# A nanobody on a helical face of a DUF6966 protein

The surface this nanobody covers is largely helical and rich in glutamate, with an aromatic ring and several small polar side chains among the charges. It belongs to a DUF6966 domain-containing protein from Candidatus Berkiella cookevillensis, and the sequence shown may be only one domain. Every structure and outcome described here is a model's prediction, and none comes from an experiment.

Target sequence: MCKRRKVTQSEEMIKIIKEIMILIEYDYIGKENRYYKYFEIVLERLNKPHDLKKMVKELRGLFGGMGTFNDFLLHKDLVTLLIEENDRLEEQKENLFSLCEEILGSDFK

Starting nanobody: QVQLVESGGGLVQPGGSLRLSCAASGFTFRLRSFNWYRQVPGQGLEWVTSITRDGTARYADSVKGRFTVSRDNPKSTVSLQMNSLKPEDTGVYYCMAYGFSLGGGEHWGQGTQVTVSS

Residues are numbered sequentially along each chain, without an antibody numbering scheme. At the outset, the binder's CDR1 loop faces target Glu90 and Glu94, its CDR2 reaches from target Asp87 to Glu102, and its CDR3 lies against target Asn70, Glu90 and Phe97. Each mutant is built on the current lead, the best design so far, and compared with it.

## CDR3 and CDR1 around the target's Phe97

The first mutant changes binder methionine 96 to phenylalanine and glycine 105 to arginine. Met96 packs against target Phe97, while Gly105 only grazes target Asn70. Taken together, the replacements appear to strongly disfavor binding in the model. The mutant has no reliable bound pose. Both new side chains are bulkier and may crowd the interface, but their effects cannot be separated.

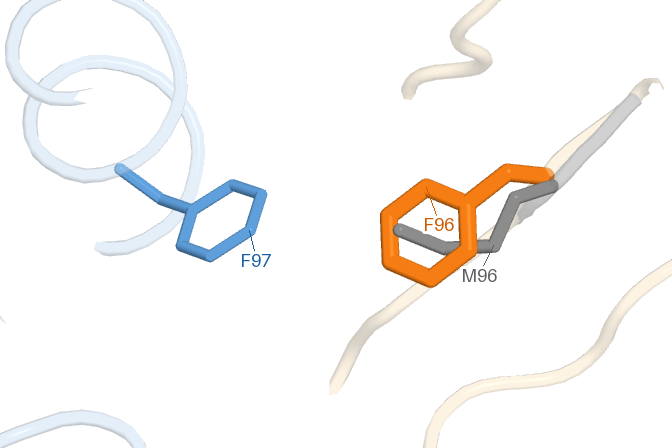
Binder methionine 96 to phenylalanine beside target Phe97, with the old side chain in gray, the new one in orange and target residues in blue. Here and below, any dashes link polar atoms that lie close in one sampled model; the description keeps to bonds found in a majority of the models.

The next mutant changes binder asparagine 35 to phenylalanine. Asn35 makes only glancing contact with target Phe97. Predicted affinity after this replacement is improved. The new ring packs against target Phe97 and Ser98, and binder Ser50 gains a hydrogen bond to that serine. A broad, nonpolar side chain probably fills space that the short amide leaves open. This mutant becomes the current lead.

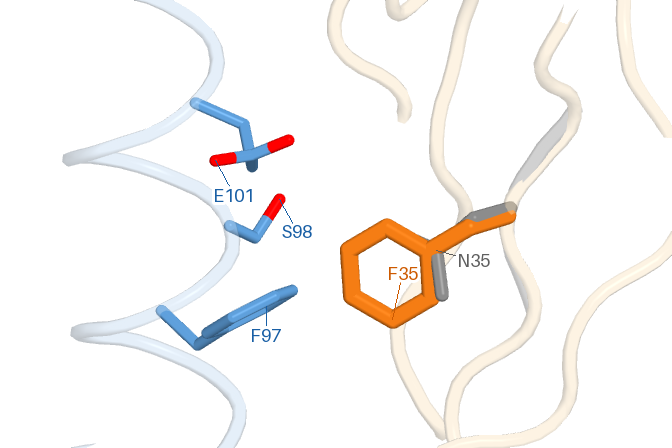
Binder asparagine 35 to phenylalanine, with target Phe97, Ser98 and Glu101.

In CDR3, the following replacement is serine 101 to glycine. Binder Ser101 hydrogen bonds to target Glu90 through both backbone and side chain. In this model, the replacement leaves the binder worse at binding the target. Gly101 merely brushes target Asn70 and Glu90. Losing the hydroxyl removes one bond directly, and added flexibility may explain the loss of the other. The serine stays.

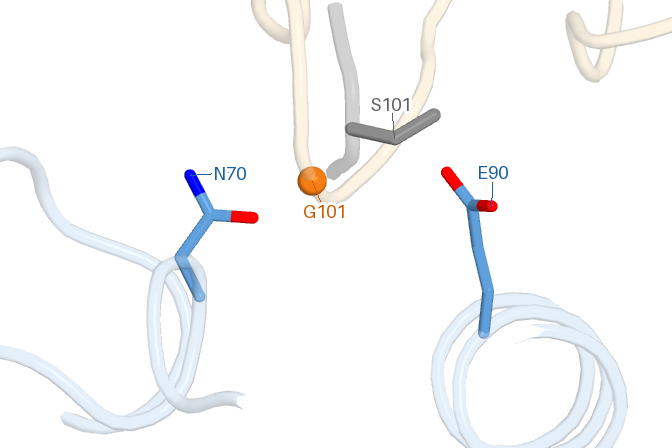
Binder serine 101 to glycine, with target Asn70 and Glu90.

Another mutant changes binder phenylalanine 35 to isoleucine, replacing the ring that rests on target Phe97 and Ser98. Judged against the current lead, its predicted hold on the target is far looser. No dependable pose emerges. Isoleucine is also hydrophobic, so the position seems to require a particular shape, which a shorter, branched side chain lacks. Phe35 is kept.

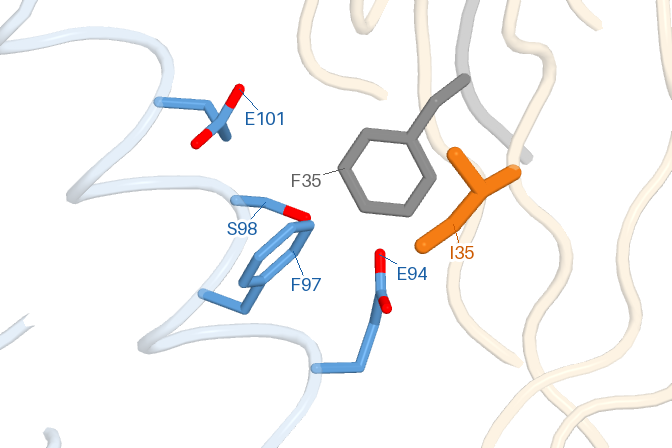
Binder phenylalanine 35 to isoleucine, with target Glu94, Phe97, Ser98 and Glu101.

Binder phenylalanine 35 to methionine comes next, paired with phenylalanine 100 to glutamate. Phe35 lies on target Phe97 and Ser98, while Phe100 packs against target Asn70 and bonds to target Glu90 through its backbone. As modelled, the pair appears to disfavor binding. Met35 keeps both packing partners. Glu100 retains the old contacts and adds packing on target Asp71 and a salt bridge to target Lys93, while binder Glu46 loses touch with target Ser106. The cost may come from giving up either ring or from bringing an acid to an acidic surface. Neither replacement is retained.

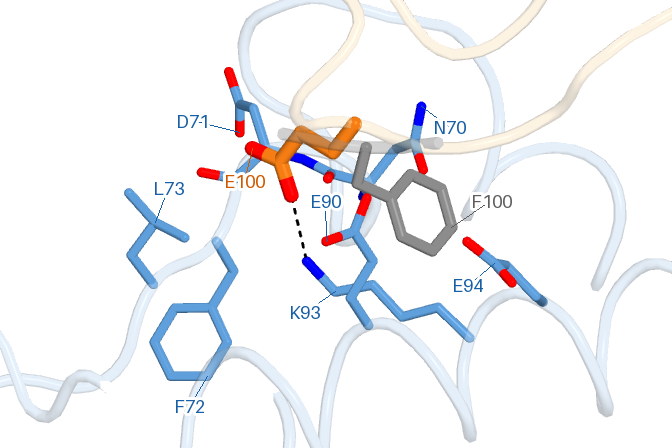
Binder phenylalanine 100 to glutamate, with nearby target residues including Asn70, Asp71, Glu90 and Lys93.

## CDR1, CDR2 and their neighbors along the acidic helix

The next mutant combines binder serine 33 to threonine with tyrosine 59 to phenylalanine. Ser33 packs against target Glu94 and hydrogen bonds to it through backbone and side chain, whereas Tyr59 scarcely reaches target Glu102. Predicted affinity after these replacements is essentially unchanged. Thr33 reproduces the serine's contacts, presumably because it also carries a hydroxyl, and Phe59 remains peripheral. Binder Glu46 gains a hydrogen bond to target Ser106, but the current lead stands.

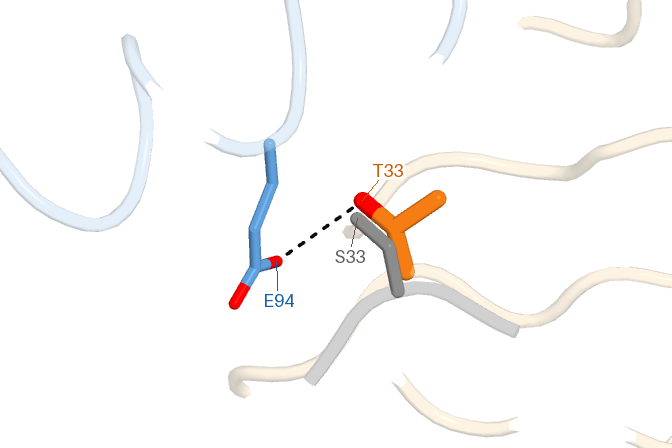
Binder serine 33 to threonine beside target Glu94.

Two binder residues with no steady target contact change next: threonine 28 to isoleucine and threonine 56 to arginine. In this model, the pair leaves the binder better at binding the target. Arg56 hydrogen bonds to target Asn95, while Ile28 makes no lasting contact. Binder Phe35, Thr52 and Arg53 gain packing on target Glu101, Glu94 and Glu90, respectively, although binder Arg32 loses its salt bridges and Ser33 its backbone bond. A long, positive side chain plausibly suits this acidic face, but neither replacement is tested alone. Both pass into the current lead.

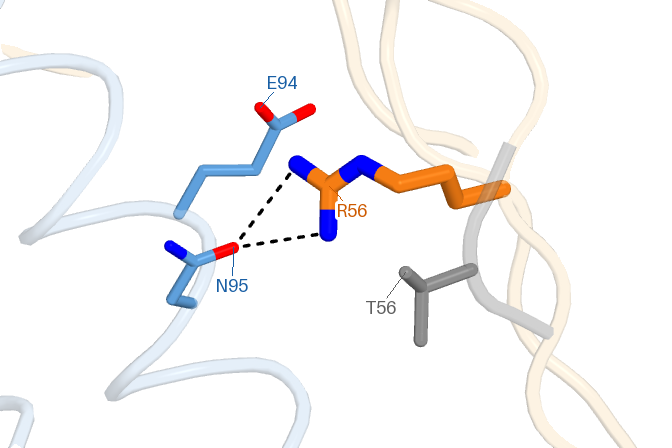
Binder threonine 56 to arginine, with target Glu94 and Asn95.

The following mutant changes binder phenylalanine 35 to tyrosine and tyrosine 59 to serine. Phe35 now packs against target Phe97 and Glu101, and Tyr59 still only skims target Glu102. Against the current lead, the mutant's computed hold is much looser. Tyr35 packs on target Phe97 and Ser98, and Ser59 stays marginal. Binder Ser50 and Arg58 gain hydrogen bonds to target Ser98, but binder Ser33 loses one to target Glu94, and CDR3 gives up some contact with target Asn70 and Glu90. The added hydroxyl may fit poorly at position 35, or removing the ring at 59 may unsettle CDR2. Both replacements are dropped.

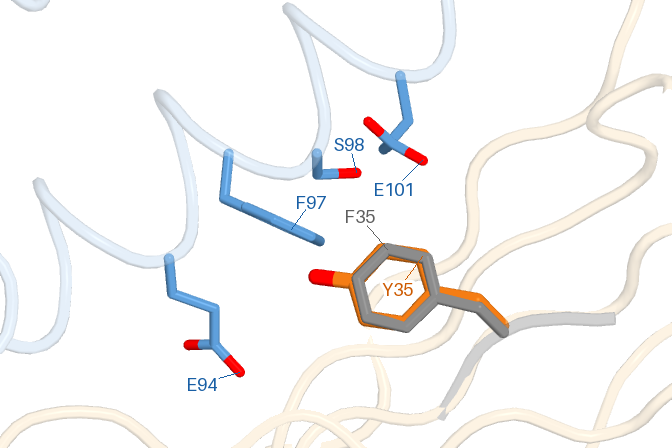
Binder phenylalanine 35 to tyrosine, with target Glu94, Phe97, Ser98 and Glu101.

Binder phenylalanine 35 to asparagine is then combined with glycine 99 to threonine. Phe35 sits against target Phe97 and Glu101, and the backbone of Gly99 hydrogen bonds to target Asn70. Together, the replacements are predicted to disfavor binding sharply. The model finds no convincing pose. Loss of the ring is a likely contributor, given the earlier comparison with asparagine, and threonine may also restrict the CDR3 backbone. The current lead is unchanged.

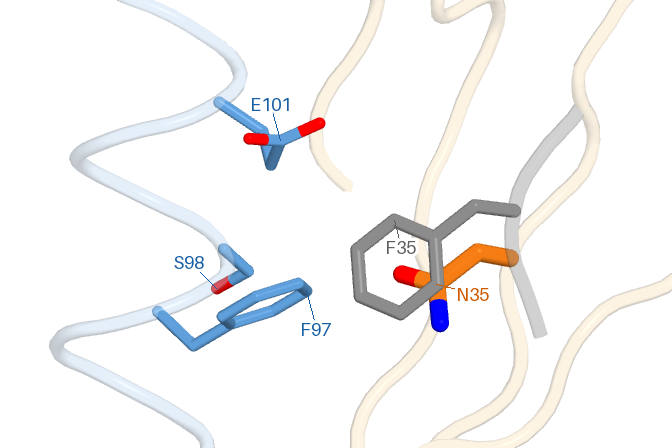
Binder phenylalanine 35 to asparagine, with target Phe97, Ser98 and Glu101.

A single replacement follows, binder arginine 58 to asparagine. Arg58 forms salt bridges with target Glu12 and Glu102 and packs along target Ser98 and Leu99. Predicted affinity after the replacement is greatly reduced. The mutant cannot be placed on the target with confidence. Asparagine probably lacks both the reach and the charge to link two acids from separate parts of the target chain. Arg58 remains.

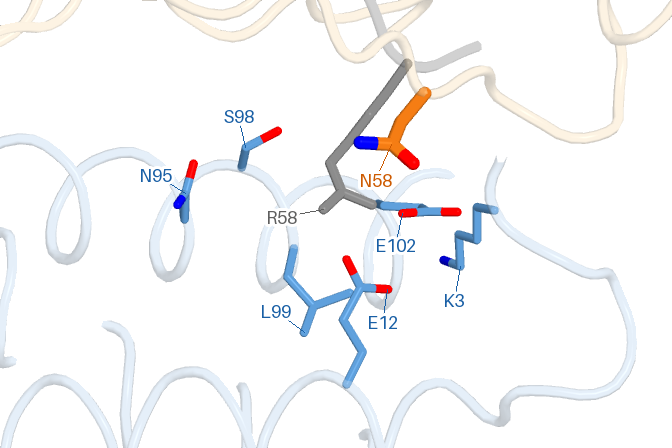
Binder arginine 58 to asparagine, with target residues including Glu12, Ser98, Leu99 and Glu102.

The next mutant pairs binder phenylalanine 35 to asparagine with serine 101 to glycine. Phe35 contacts target Phe97 and Glu101, while Ser101, in this lead, hydrogen bonds to target Asn70 and Lys93. In this model, the pair leaves the binder far worse at binding. Again there is no trustworthy pose. Each new residue is the less favored option in an earlier single comparison, so lost packing and lost hydrogen bonds may both contribute. Neither is adopted.

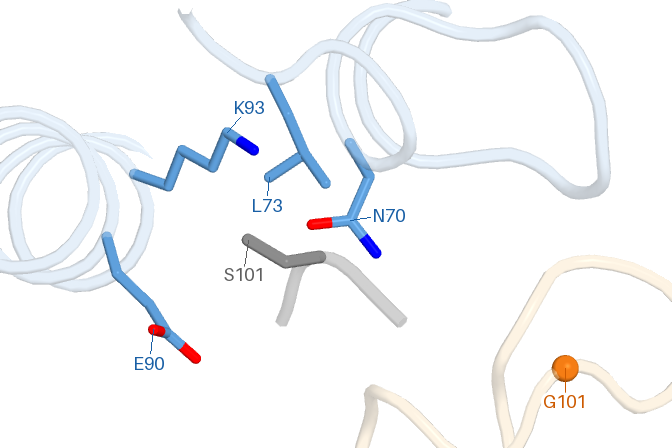
Binder serine 101 to glycine, with the mutant laid onto the current lead's pose near target Asn70, Leu73, Glu90 and Lys93.

## The loops over the target's Glu94 and Phe97

Within CDR3, the next mutant changes tyrosine 98 to phenylalanine and glutamate 106 to methionine. Binder Tyr98 packs on target Phe63, Asn70 and Phe97, and hydrogen bonds to Asn70 and the Phe63 backbone. Binder Glu106 forms salt bridges with target Arg60 and Lys109. Judged against the current lead, the mutant's predicted hold is firmer. The pose shifts, with Phe98 packing on target Asn70, Glu94 and Phe97, and Met106 also settling on Phe97. Binder Arg32 recovers its salt bridges to target Glu90 and Glu94, while the packing recently gained by binder Phe35, Thr52 and Arg53 disappears. Nonpolar cover around target Phe97 may be worth more than the polar bonds surrendered, though the credit cannot be divided. This mutant becomes the current lead.

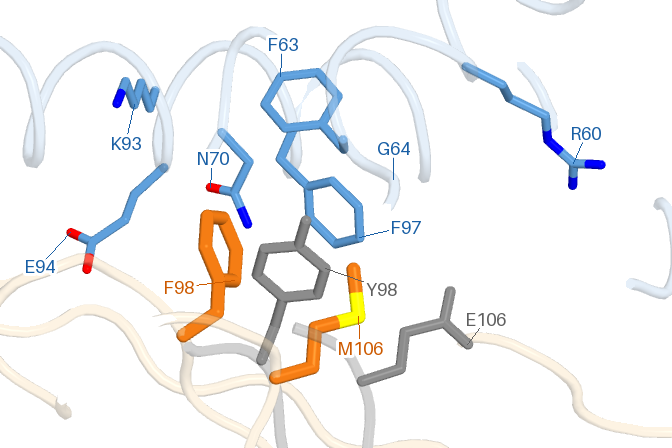
Binder tyrosine 98 to phenylalanine and glutamate 106 to methionine, with target residues including Arg60, Phe63, Asn70, Glu94 and Phe97.

In CDR1, arginine 32 to tyrosine is paired with serine 33 to leucine. Binder Arg32 forms salt bridges with target Glu90 and Glu94, and Ser33 hydrogen bonds to the latter. Taken together, these replacements appear to disfavor binding heavily in the model. Tyr32 has no steady contact, and Leu33 only packs on target Glu94. The pose moves, giving binder Arg53 a salt bridge to target Glu90 but costing binder Tyr37 its packing on target Glu101 and Lys109. Stripping polar partners from the glutamates is the likely problem, and both replacements are set aside.

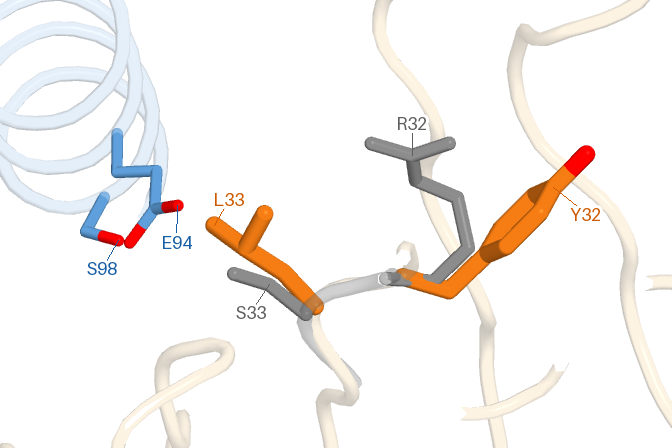
Binder serine 33 to leucine and arginine 32 to tyrosine, with the old binder laid onto the new pose beside target Glu94 and Ser98.

Another mutant changes binder arginine 53 to asparagine and phenylalanine 98 to isoleucine. Arg53 forms salt bridges with target Asp87 and Glu91, while Phe98 spans target Asn70, Glu94 and Phe97. Predicted affinity after these replacements is markedly reduced. Asn53 packs on and hydrogen bonds to target Glu91 but cannot form salt bridges, and Ile98 reaches only target Phe97. Binder Ser101 also loses a hydrogen bond to target Glu90. Lost charge, a smaller packing surface or both could be responsible. The current lead is kept.

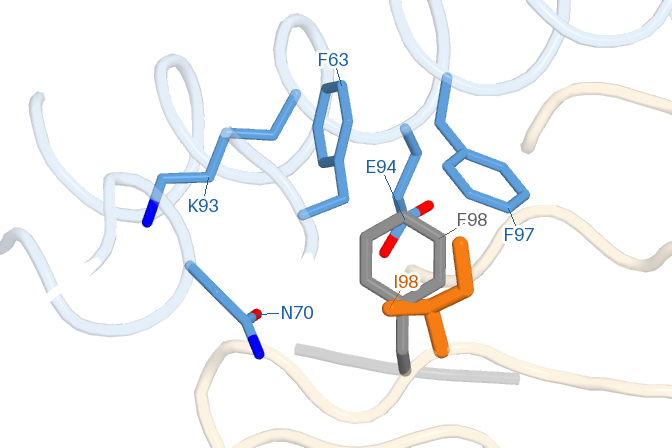
Binder phenylalanine 98 to isoleucine, with target residues including Asn70, Glu94 and Phe97.

Binder phenylalanine 35 to asparagine is next tried with methionine 106 to glutamine. Both existing residues pack against target Phe97, and Phe35 also covers target Ser98. In this model, the pair leaves the binder much worse at binding the target. Both amides make only faint contact with target Phe97, and binder Ser50 and Ser101 each lose a hydrogen bond, although binder Arg58 gains one to target Asn95. Polar groups probably cover the target's ring poorly, but the glutamine's share of the loss is unknown. Neither replacement goes forward.

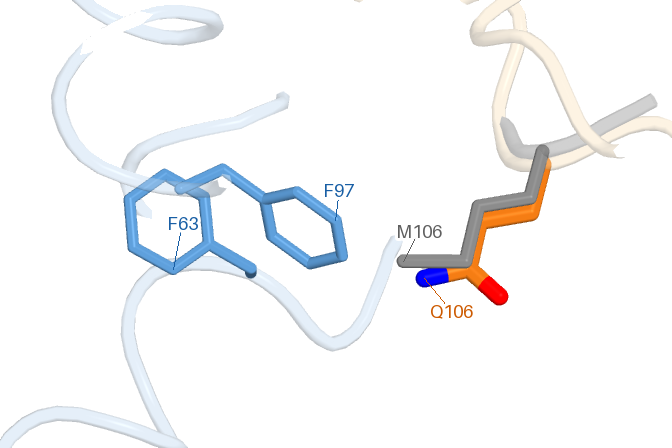
Binder methionine 106 to glutamine, with target Phe63 and Phe97.

Binder serine 33 to valine is tested alone. Ser33 packs on target Glu94 and hydrogen bonds to it through backbone and hydroxyl. Compared with the current lead, the mutant's predicted hold is far looser. Val33 keeps the packing and backbone bond but loses the side-chain bond. Binder Arg56 gains a salt bridge to target Glu12, while binder Tyr37 and Met96 lose packing. Because similarly shaped threonine is tolerated in an earlier pair, the missing hydroxyl is the likeliest cause. Ser33 stays.

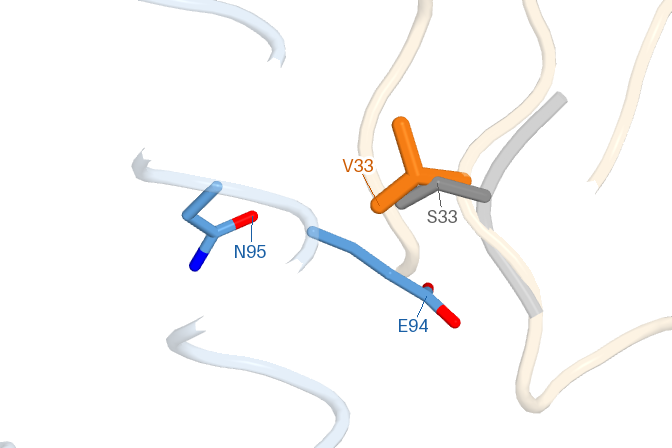
Binder serine 33 to valine, with target Glu94 and Asn95.

## The whole interface

The best design overall carries threonine 28 to isoleucine, asparagine 35 to phenylalanine, threonine 56 to arginine, tyrosine 98 to phenylalanine and glutamate 106 to methionine. It is predicted to bind far better than the starting nanobody, with a confidently modelled interface.

Final nanobody: QVQLVESGGGLVQPGGSLRLSCAASGFIFRLRSFFWYRQVPGQGLEWVTSITRDGRARYADSVKGRFTVSRDNPKSTVSLQMNSLKPEDTGVYYCMAFGFSLGGGMHWGQGTQVTVSS

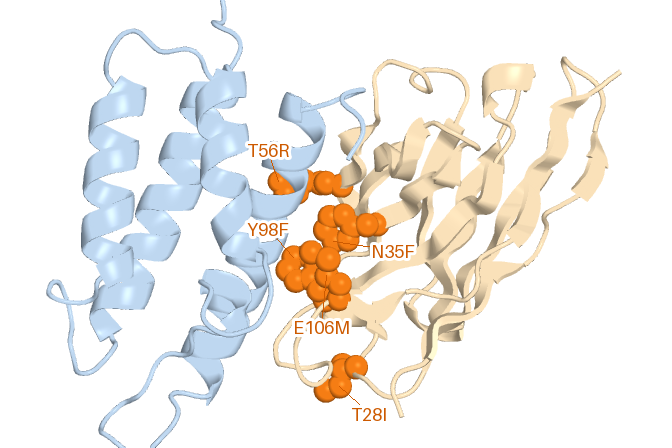
The final complex, with the target in pale blue, the binder in pale orange and side chains that differ from the start as orange spheres.

The predictions favor nonpolar cover for target Phe97, supplied by binder Phe35, Met96, Phe98 and Met106. The evidence is clearest at position 35, where phenylalanine outperforms asparagine and isoleucine in single comparisons. Binder framework residues Tyr37 and Trp47 extend the interface over target Glu101.

Around that center, the predictions favor long, positive side chains facing the target's acids. Binder Arg58 pairs with target Glu12 and Glu102, Arg32 with Glu90 and Glu94, and Arg53 with Asp87 and Glu91, though only Arg58 is tested alone. Small hydroxyl-bearing residues suit binder positions 33 and 101, opposite target Glu94 and Glu90. Binder Ile28 and Arg56 help as a pair, but neither is among the final design's main contacts, so their role is uncertain.

The changes to avoid, by these predictions, are removing those hydroxyls, shortening the bridging arginines, and putting branched or polar side chains in place of the ring at binder position 35.